Scientist: The site on this cAMP-binding protein from Rhodobacterales mixes greasy helix side chains with charged loops and exposed backbone. How does a nanobody cover the hydrophobic parts without burying polar groups that have no partner?

The target is: MAVFFNFKAGQTIYKASTMPDGAYIVHSGEVDLVSPGHMHLTTLHAGEIFGEIGQLLDERRTVNAIARTDCILTHVSSAVLTQKMEKVDPAIKGIIRALATRLTEANSTNEKIWSELQMYKSLT

The starting nanobody is: QVQLVESGGGLVQPGGSLRLSCAASGSTFSSRRRGWYRQAPGKQRELVAHISSFGITKYADSVKGRFTISRDNAKNTVYLQMNSLKPEDTAVYYCNEYSVSDKPTPNGDAEETDSWGQGTQVTVSS

The predicted pose of the binder on its target:
């Protein structure tokens, strides 16, 4: 049975560095993913999942998730994710882990570059 | 509550092998990792190896290539195969289960729980 959660525009869904309670799927509305350094990363729309990387890599949240609009989310528990992944071929699990790791590294690199640019701008 | 029972410890000569077992029973939050820590006299407990629910393994540098963690889901048991044992491996080995609550906790931290076994002594000496 799906469990729905409502967020008002501007509300924080989760913060970077917190322990994941599972993942979320956007049922309606929009969600912004924002780096710990306040760089906008992406905007998610209905049907998109987020928060899954920390679950898959057994890590804390790497980004902030904030409701861009009023939104309705579906929660996917860690137990459900684990049960579904138990049946996945080990080679496929490895591919998923590698992609998740590379995405996390790319986000970190982009934030370092973005932060350097903001510092140069502040000197002008 | 999760109960963890270790077995397989003992006295072994340098270069020898041991296999530790950790059987889990009872209920808990969503398990994230199971693994092994060790504590030598006068030292802090340190990670030896863990395996996540997704199959991701991690090893302490001092045991890489010599120790292997594995799991048997049917028996709810995690194993530590210890090969090429050294006197430095002498310690009490503790089984651990790290779990996190499944309840949605928007704008907050999910509750974390560590469960520990009683420990099993491994002594590498001759």
């Amino acid at each position: 049975m799906a469990v729905f959660f409502n967020f008002k525009a501007g509300q924080t869904i989760y913060k970077a560095s917190t322990m994941p309670d599972g993942a979320y799927i956007v049922h309606s509305g929009e969600v912004d993913l924002v780096s710990p350094g306040h760089m906008h990363l992406t905007t998610l729309h209905a049907g998109e999942i987020f928060g899954e990387i920390g679950q898959l890599l057994d890590e804390r949240r790497t980004v902030n998730a904030i409701a861009r609009t009023d939104c309705i989310l579906t929660h996917v528990s860690s137990a459900v994710l684990t049960q579904k992944m138990e049946k996945v071929d080990p080679a496929i699990k490895g591919i998923i882990r590698a992609l998740a790791t590379r995405l996390t590294e790319a986000n970190s690199t982009n934030e370092k570059i973005w932060s350097e640019l903001q510092m140069y701008k502040s000197l002008t | 509550q999760v109960q963890l029972v270790e077995s397989g410890g003992g006295l072994v000569q340098p270069g020898g092998s041991l296999r530790l077992s950790c059987a889990a029973s009872g209920s808990t939050f969503s398990s994230r990792r199971r693994g092994w820590y060790r504590q030598a006299p006068g030292k802090q407990r340190e990670l030896v190896a863990h395996i996540s629910s997704f199959g991701i393994t991690k090893y302490a540098d001092s045991v890489k290539g010599r120790f292997t963690i594995s799991r048997d889901n049917a028996k709810n048991t995690v194993y530590l195969q210890m090969n090429s044992l050294k006197p430095e491996d002498t310690a009490v080995y503790y089984c651990n289960e790290y779990s996190v609550s499944d309840k949605p906790t928007p704008n907050g931290d999910a509750e974390e729980t560590d469960s520990w076994g009683q420990g099993t002594q491994v002594t590498v000496s001759s």

Colleague: All the structures and binding outcomes here are computed, not measured. Numbering runs sequentially along each chain, without an antibody scheme. Replacements are always in the binder, and the residues they touch are the target's.

Scientist: The first round makes F to W at position 29, D to N at 109 and A to P at 110. F29 has no steady contact. In CDR3, D109 touches target T18 and pairs with R60, both residues hydrogen-bond to M19's backbone, and A110 also touches D21. Is this favourable for binding?

Colleague: It is predicted to be favourable, and becomes the working design. W29 still has no steady partner, N109 grazes T18, P110 rests on D21, and binder P104 gains target Y24. Proline may stiffen the loop enough to offset the lost polar bonds, but no replacement is isolated.

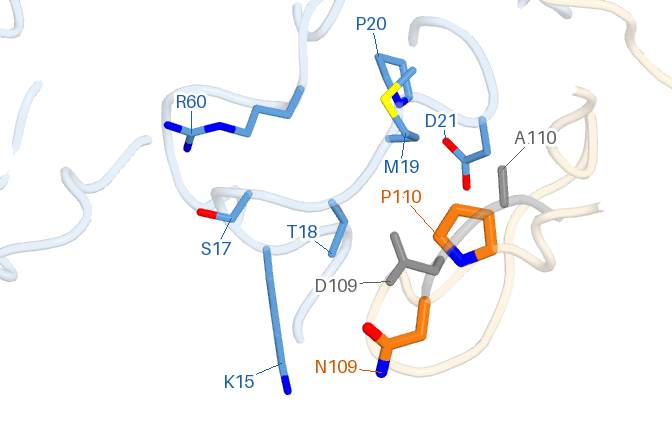
A to P at 110 and D to N at 109 near target M19, D21 and R60, with old side chains gray, new ones orange and target residues blue. Only one of the repeated predictions is pictured each time, with dashes for its possible hydrogen bonds; the discussion ignores those that don't recur across predictions.

Scientist: Next come F to Y at position 54, D to Q at 102 and K to A at 103. F54, in CDR2, lies against target Q55, L56, L81, T82 and M85, its backbone bonding to R97. D102 hydrogen-bonds to S78 and A79, and K103 grazes D21 and H75. If built, would this beat the working design?

Colleague: Probably not; it is predicted to fall far short. No reliable pose emerges. Two well-connected positions change together, so the cause is unclear.

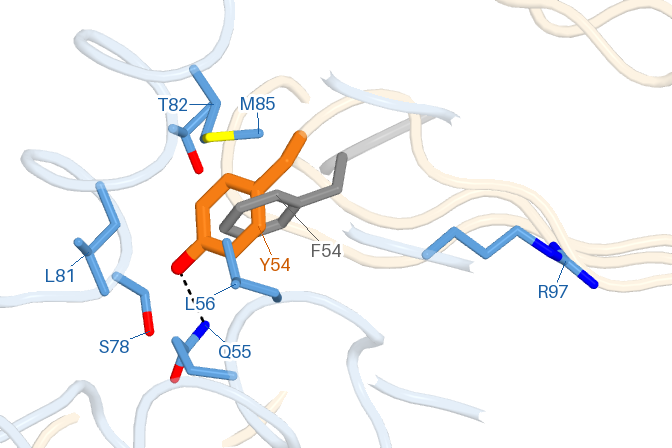
F to Y at 54 near target L56, L81 and M85.

Scientist: Take R to I at position 32, R to K at 33, G to R at 55 and K to R at 103. In CDR1, R32 hydrogen-bonds to target P20 and S78, and R33 forms a salt bridge with D58. G55 skims R97, and K103 skims D21 and H75. Does this bind more tightly?

Colleague: No, much less tightly in the prediction, with its placement uncertain. Isoleucine cannot make R32's side-chain bonds, and an arginine at 55 may repel target R97.

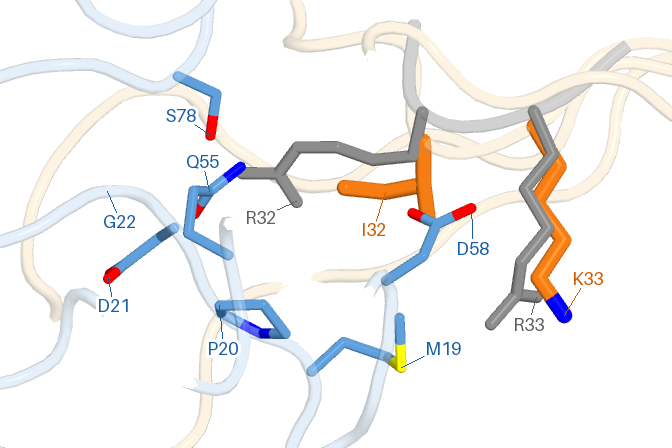
R to I at 32 and R to K at 33 near target P20, D58 and S78.

Scientist: How should F to Y at position 54, Y to F at 98 and K to A at 103 rank? F54 occupies the patch around target L56, Y98 touches M19, and K103 sits at the edge, by D21.

Colleague: Level with the working design in predicted binding, so they are not kept. Y54 holds most of the patch but loses M85, while F98 and A103 keep the old contacts. This suggests that the second round's trouble involved Q102 in that setting.

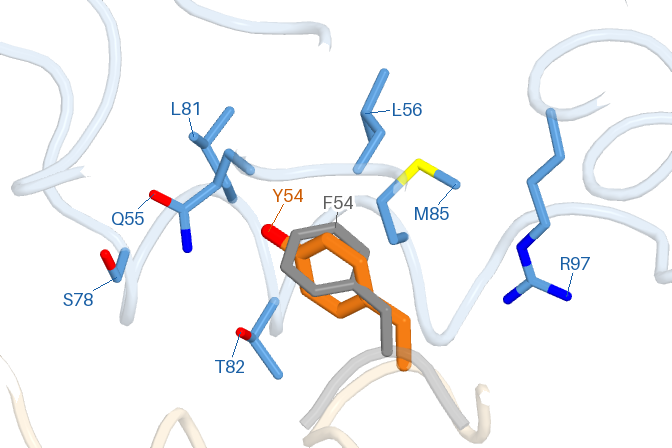
F to Y at 54 near target Q55, L56 and T82.

Scientist: Consider R to L at position 32, R to W at 33 and G to V at 108. The arginines engage target P20, S78 and D58, while G108 brushes I13 through K15 and T18. Is affinity expected to increase?

Colleague: No; a large decrease is expected, and the complex is poorly defined. Hydrophobic side chains plausibly leave the arginines' polar partners unsatisfied.

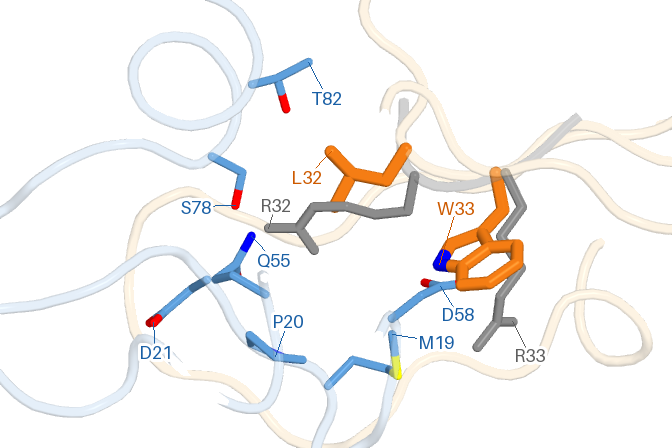
R to L at 32 and R to W at 33, overlaid on the earlier pose near target P20 and D58.

Scientist: What about S to H at position 52, F to N at 54 and P to H at 104? S52 touches target D58, F54 covers L56 and M85, and P104 sits on F5, Y24 and H75. Favourable or unfavourable?

Colleague: Strongly unfavourable by prediction, with no dependable binding arrangement. Putting polar groups on two largely hydrophobic patches is a likely cost.

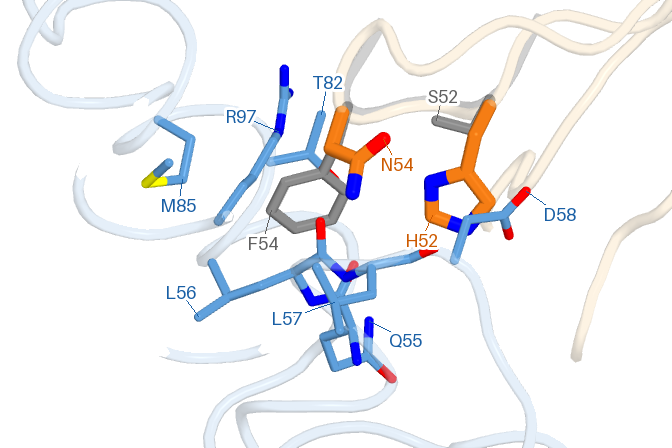
F to N at 54 and S to H at 52, overlaid on the earlier pose near target L56 and D58.

Scientist: Suppose we built R to Y at position 32, F to I at 54 and D to E at 102. R32 bonds to target P20 and S78, F54 covers the L56 patch, and D102 bonds to S78 and A79. Would it win?

Colleague: Probably not; predicted binding is far weaker and the pose doubtful. Isoleucine is greasy but lacks a ring's broad face, and glutamate's extra carbon could misplace the acid.

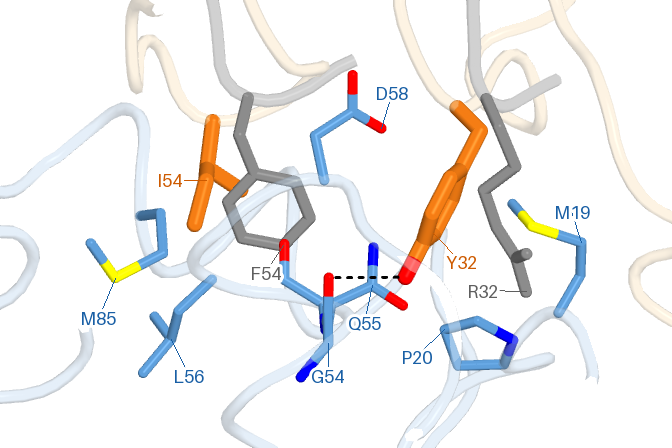
R to Y at 32 and F to I at 54 near target P20, Q55 and L56.

Scientist: Now S to N at position 53, F to Q at 54 and G to I at 108. S53 hydrogen-bonds to target T82, F54 also touches T82, and G108 brushes T18. Is binding tighter?

Colleague: It is modelled as much looser, without a trustworthy pose. Glutamine probably covers the hydrophobic patch poorly, and the bulkier neighbour may disturb the bond to T82.

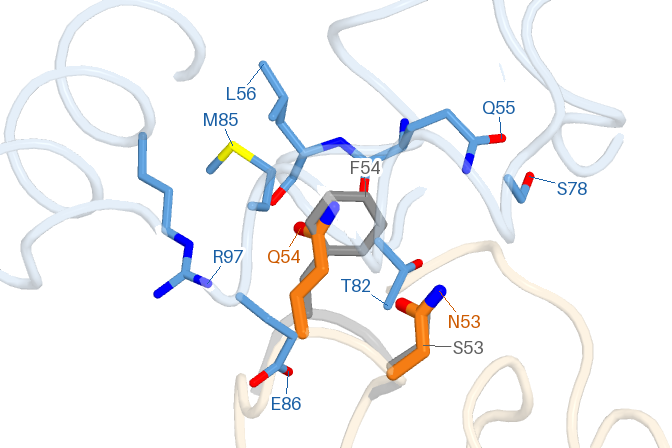
F to Q at 54 and S to N at 53, overlaid on the earlier pose near target T82 and M85.

Scientist: Where would you rank G to D at position 55, D to H at 102 and N to L at 107? G55 grazes target R97, D102 bonds to S78 and A79, and N107 lightly touches T12 through K15.

Colleague: Far below the working design in predicted binding, with no settled position. Histidine may fit badly beside S78, or losing glycine may strain CDR2.

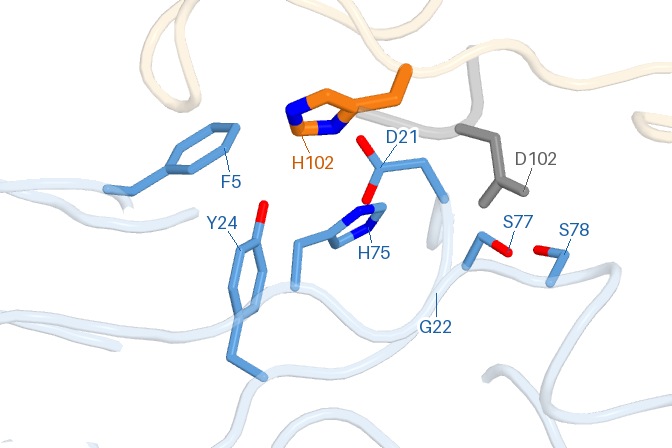
D to H at 102 near target S77 and S78.

Scientist: Then S to G at position 31, S to N at 52, F to Y at 54 and D to Q at 102. S31 has no steady partner, S52 touches target D58, F54 covers the L56 patch, and D102 bonds to S78 and A79. Should we expect higher affinity?

Colleague: Yes, a large increase is expected, and this becomes the working design. The pose shifts. N52 hydrogen-bonds to target D58 and L56's backbone, Y54 adds S78, and Q102 bonds to Q55 and the backbones of P20 and S78. G31 grazes the helix carrying T82, and W29 now rests on T82 and E86. Binder R32 loses its P20 bond, and R33 its salt bridge.

The new amides seem to take over partners from the arginines. Y54 and Q102 also appeared in the second round, so their value apparently depends on G31, N52 or keeping K103.

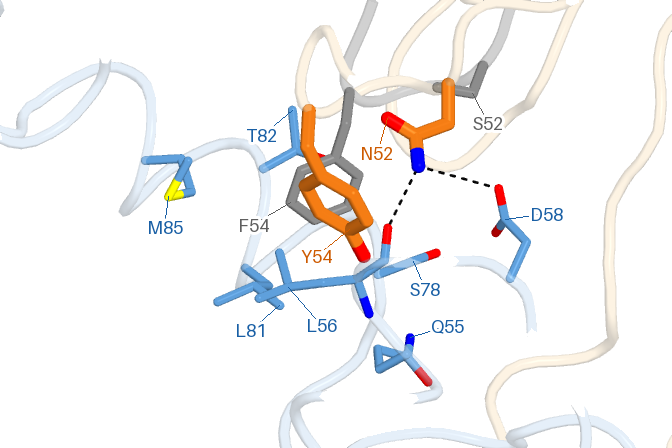
F to Y at 54 and S to N at 52 near target L56, D58 and S78.

Scientist: From there, take R to F at position 33, Y to F at 54 and G to L at 108. R33 now only grazes target D58, Y54 spans L56, S78, L81, T82 and M85, and G108 skims T18. Is that favourable?

Colleague: It is predicted to be very unfavourable, with no credible pose. Phenylalanine served at 54 earlier, so the shifted pose may prefer tyrosine, or the other replacements may be responsible.

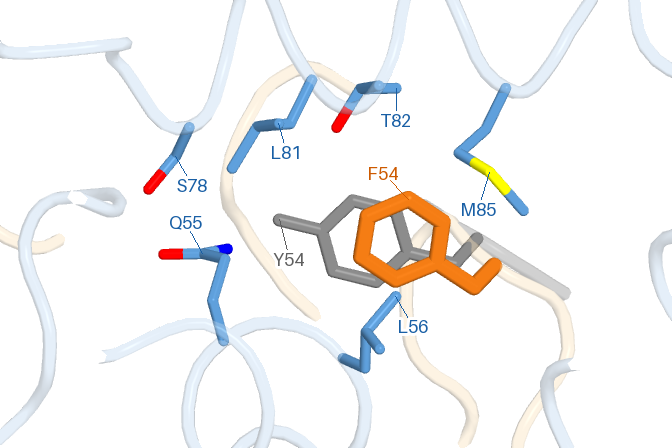
Y to F at 54 near target L56, S78 and T82.

Scientist: Would a variant with I to W at position 56, Q to T at 102 and N to T at 109 come out ahead? I56 touches target L56, R97 and A100, Q102 bonds to P20, Q55 and S78, and N109 skims T18.

Colleague: Probably not; it is computed to fall well short. W56 trades A100 for L57, M85 and K93, T102 touches only S77, and T109 still skims T18. Binder T57 gains a backbone bond to R97, while Y54 loses its own and leaves S78. Threonine seems too short for glutamine's network, and tryptophan may displace Y54.

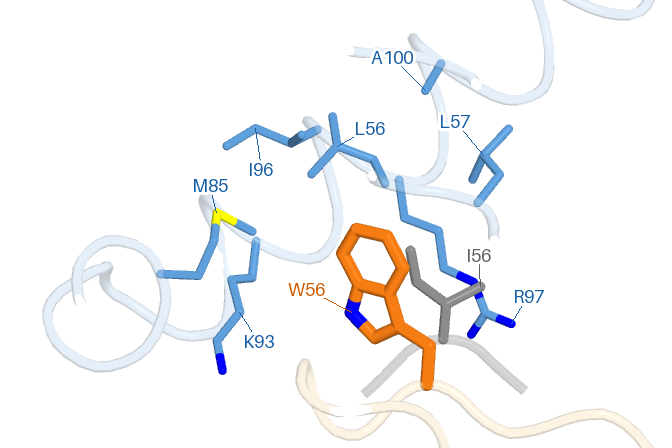
I to W at 56 near target L57, M85 and K93.

Scientist: Do Y to L at position 54, G to P at 55 and P to R at 106 tighten binding? Y54 covers the L56 patch, G55 grazes target R97, and P106 rests on F7 and I13.

Colleague: No, they are predicted to loosen it greatly, leaving the pose unresolved. Proline could distort the backbone that meets R97, and arginine suits F7 and I13 poorly.

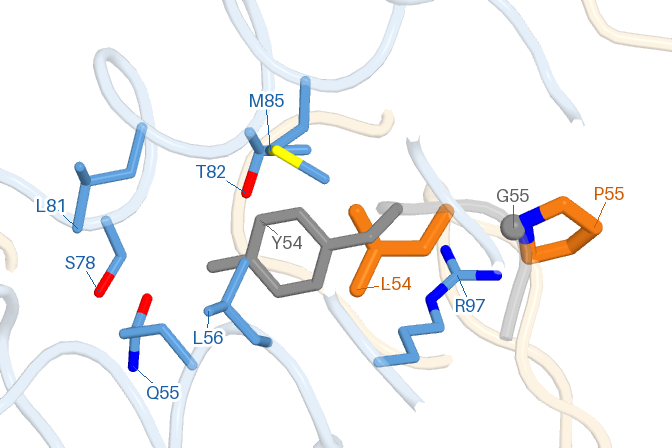
Y to L at 54 and G to P at 55 near target L56 and R97.

Scientist: How do S to D at position 53, Y to F at 54 and S to G at 101 rank? S53 bonds to target T82, Y54 lies alongside, and S101 brushes P20 and D21.

Colleague: Far below the working design in the prediction, with no convincing complex. Aspartate against T82 may be costly to bury, though losing the tyrosine hydroxyl could also matter.

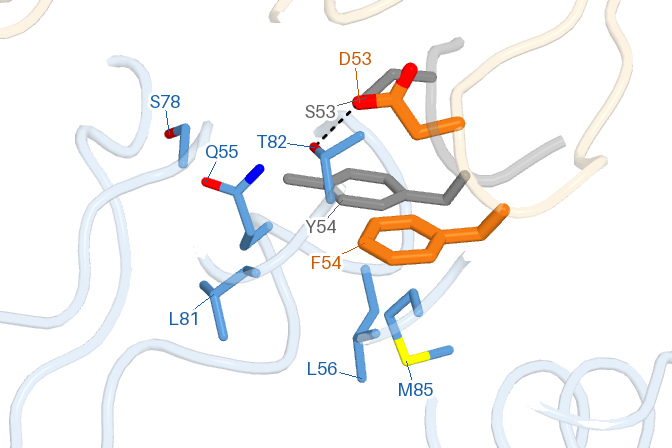
Y to F at 54 and S to D at 53 near target S78 and T82.

Scientist: Is a gain in affinity expected from S to V at position 30, R to Y at 33 and I to G at 56? S30 skims target A79 and T82, R33 skims D58, and I56 touches L56, R97 and A100.

Colleague: No; a steep drop is expected, and the placement is unreliable. Glycine would strip away isoleucine's hydrophobic contact, which is one plausible cause.

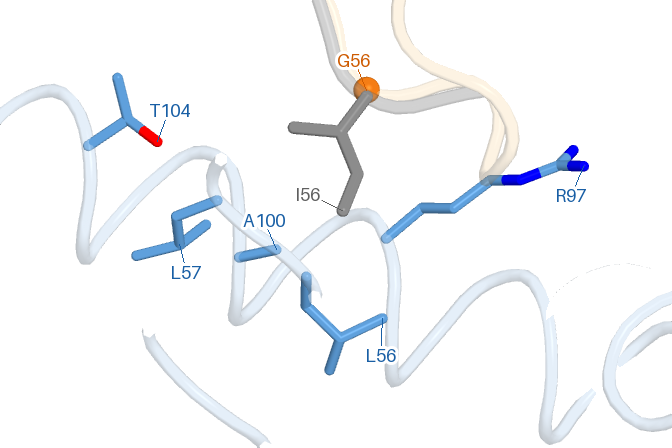
I to G at 56, overlaid on the earlier pose near target L56, R97 and A100.

Scientist: And R to M at position 33, S to D at 53 and K to R at 58? R33 grazes target D58, S53 bonds to T82, and binder K58 leans on T104. Favourable or not?

Colleague: Markedly unfavourable as modelled, without a clear pose. Removing a positive charge and adding a negative one may suit a surface bearing D58 and E86 badly.

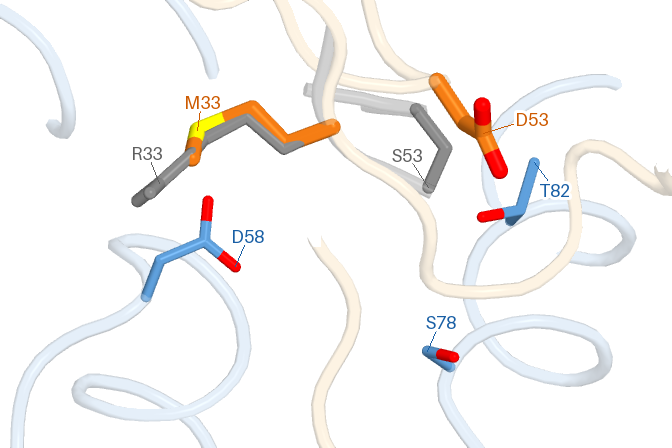
S to D at 53 and R to M at 33, overlaid on the earlier pose near target D58 and T82.

Scientist: If built, would R to H at position 33, Q to Y at 102 and P to T at 104 beat the working design? R33 grazes target D58, Q102 links P20, Q55 and S78, and P104 sits on F5, Y24 and H75.

Colleague: Probably not; it is predicted to trail badly, with an uncertain pose. Tyrosine is unlikely to reproduce the amide's bonds, and threonine gives up proline's rigidity.

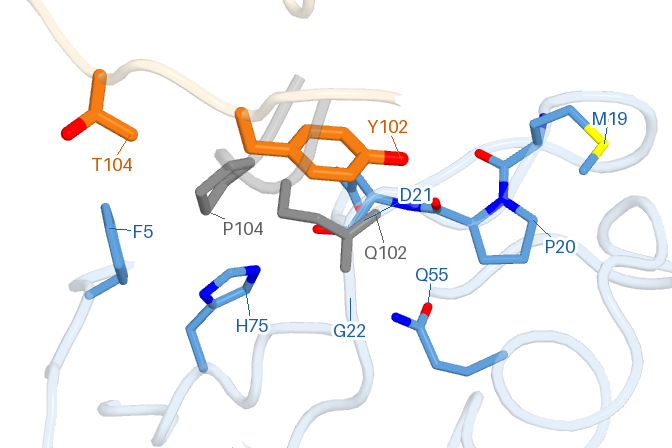
Q to Y at 102 and P to T at 104, overlaid on the earlier pose near target F5, P20 and Q55.

Scientist: Is binding tighter with G to S at position 31, Y to L at 54 and Y to E at 98? G31 skims target S78, A79 and T82, Y54 covers the L56 patch, and Y98 touches M19.

Colleague: No, it is computed to be much weaker, and no firm pose appears. Losing both rings probably weakens hydrophobic packing, while serine may crowd the helix.

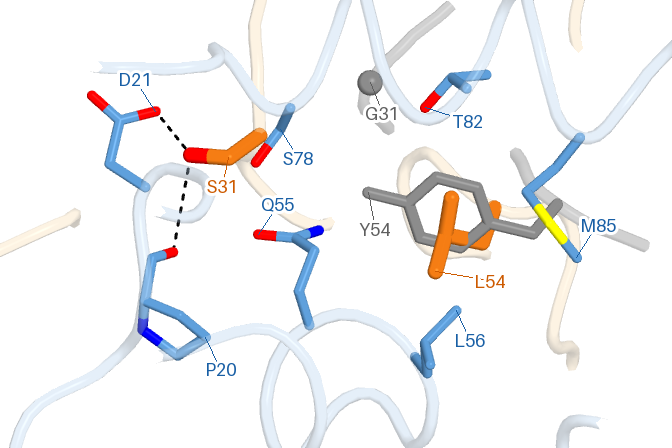
Y to L at 54 and G to S at 31 near target L56, S78 and T82.

Scientist: Which design is best overall, and what does this target want?

Colleague: The tenth round's design, which also carries the first round's replacements. Its modelled interface is confident, and its predicted binding is far better than the start's.

Its sequence is: QVQLVESGGGLVQPGGSLRLSCAASGSTWSGRRRGWYRQAPGKQRELVAHINSYGITKYADSVKGRFTISRDNAKNTVYLQMNSLKPEDTAVYYCNEYSVSQKPTPNGNPEETDSWGQGTQVTVSS

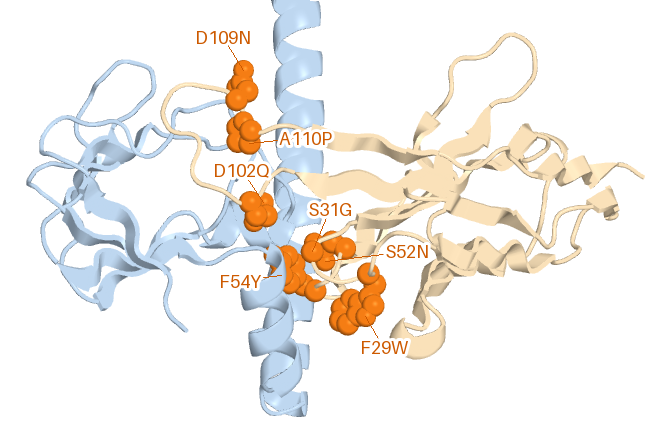
The final complex, with the target pale blue, the binder pale orange and side chains that differ from the start as orange spheres.

Colleague: The predictions favour an aromatic ring at binder position 54, tyrosine in this pose, over target L56, L81 and M85, with S53 bonding to T82 and I56 beside it. They favour amides at 52 and 102, in combination with G31, to satisfy D58, Q55 and exposed backbone. In CDR3, prolines at 104 and 106 cover target F5, Y24, F7 and I13, while Y98 and V100 cover M19. At the edges, W29 meets T82, and binder E112 and D61 pair with target R60 and K112.

The predictions discourage non-aromatic residues at 54, aspartate at 53, and short or ring-bearing replacements for Q102. Every variant replacing R32, R33, G55 or G108 also fares poorly, despite their slight final contacts. Each came with other replacements, so these are cautions about combinations, with no single residue shown to be responsible.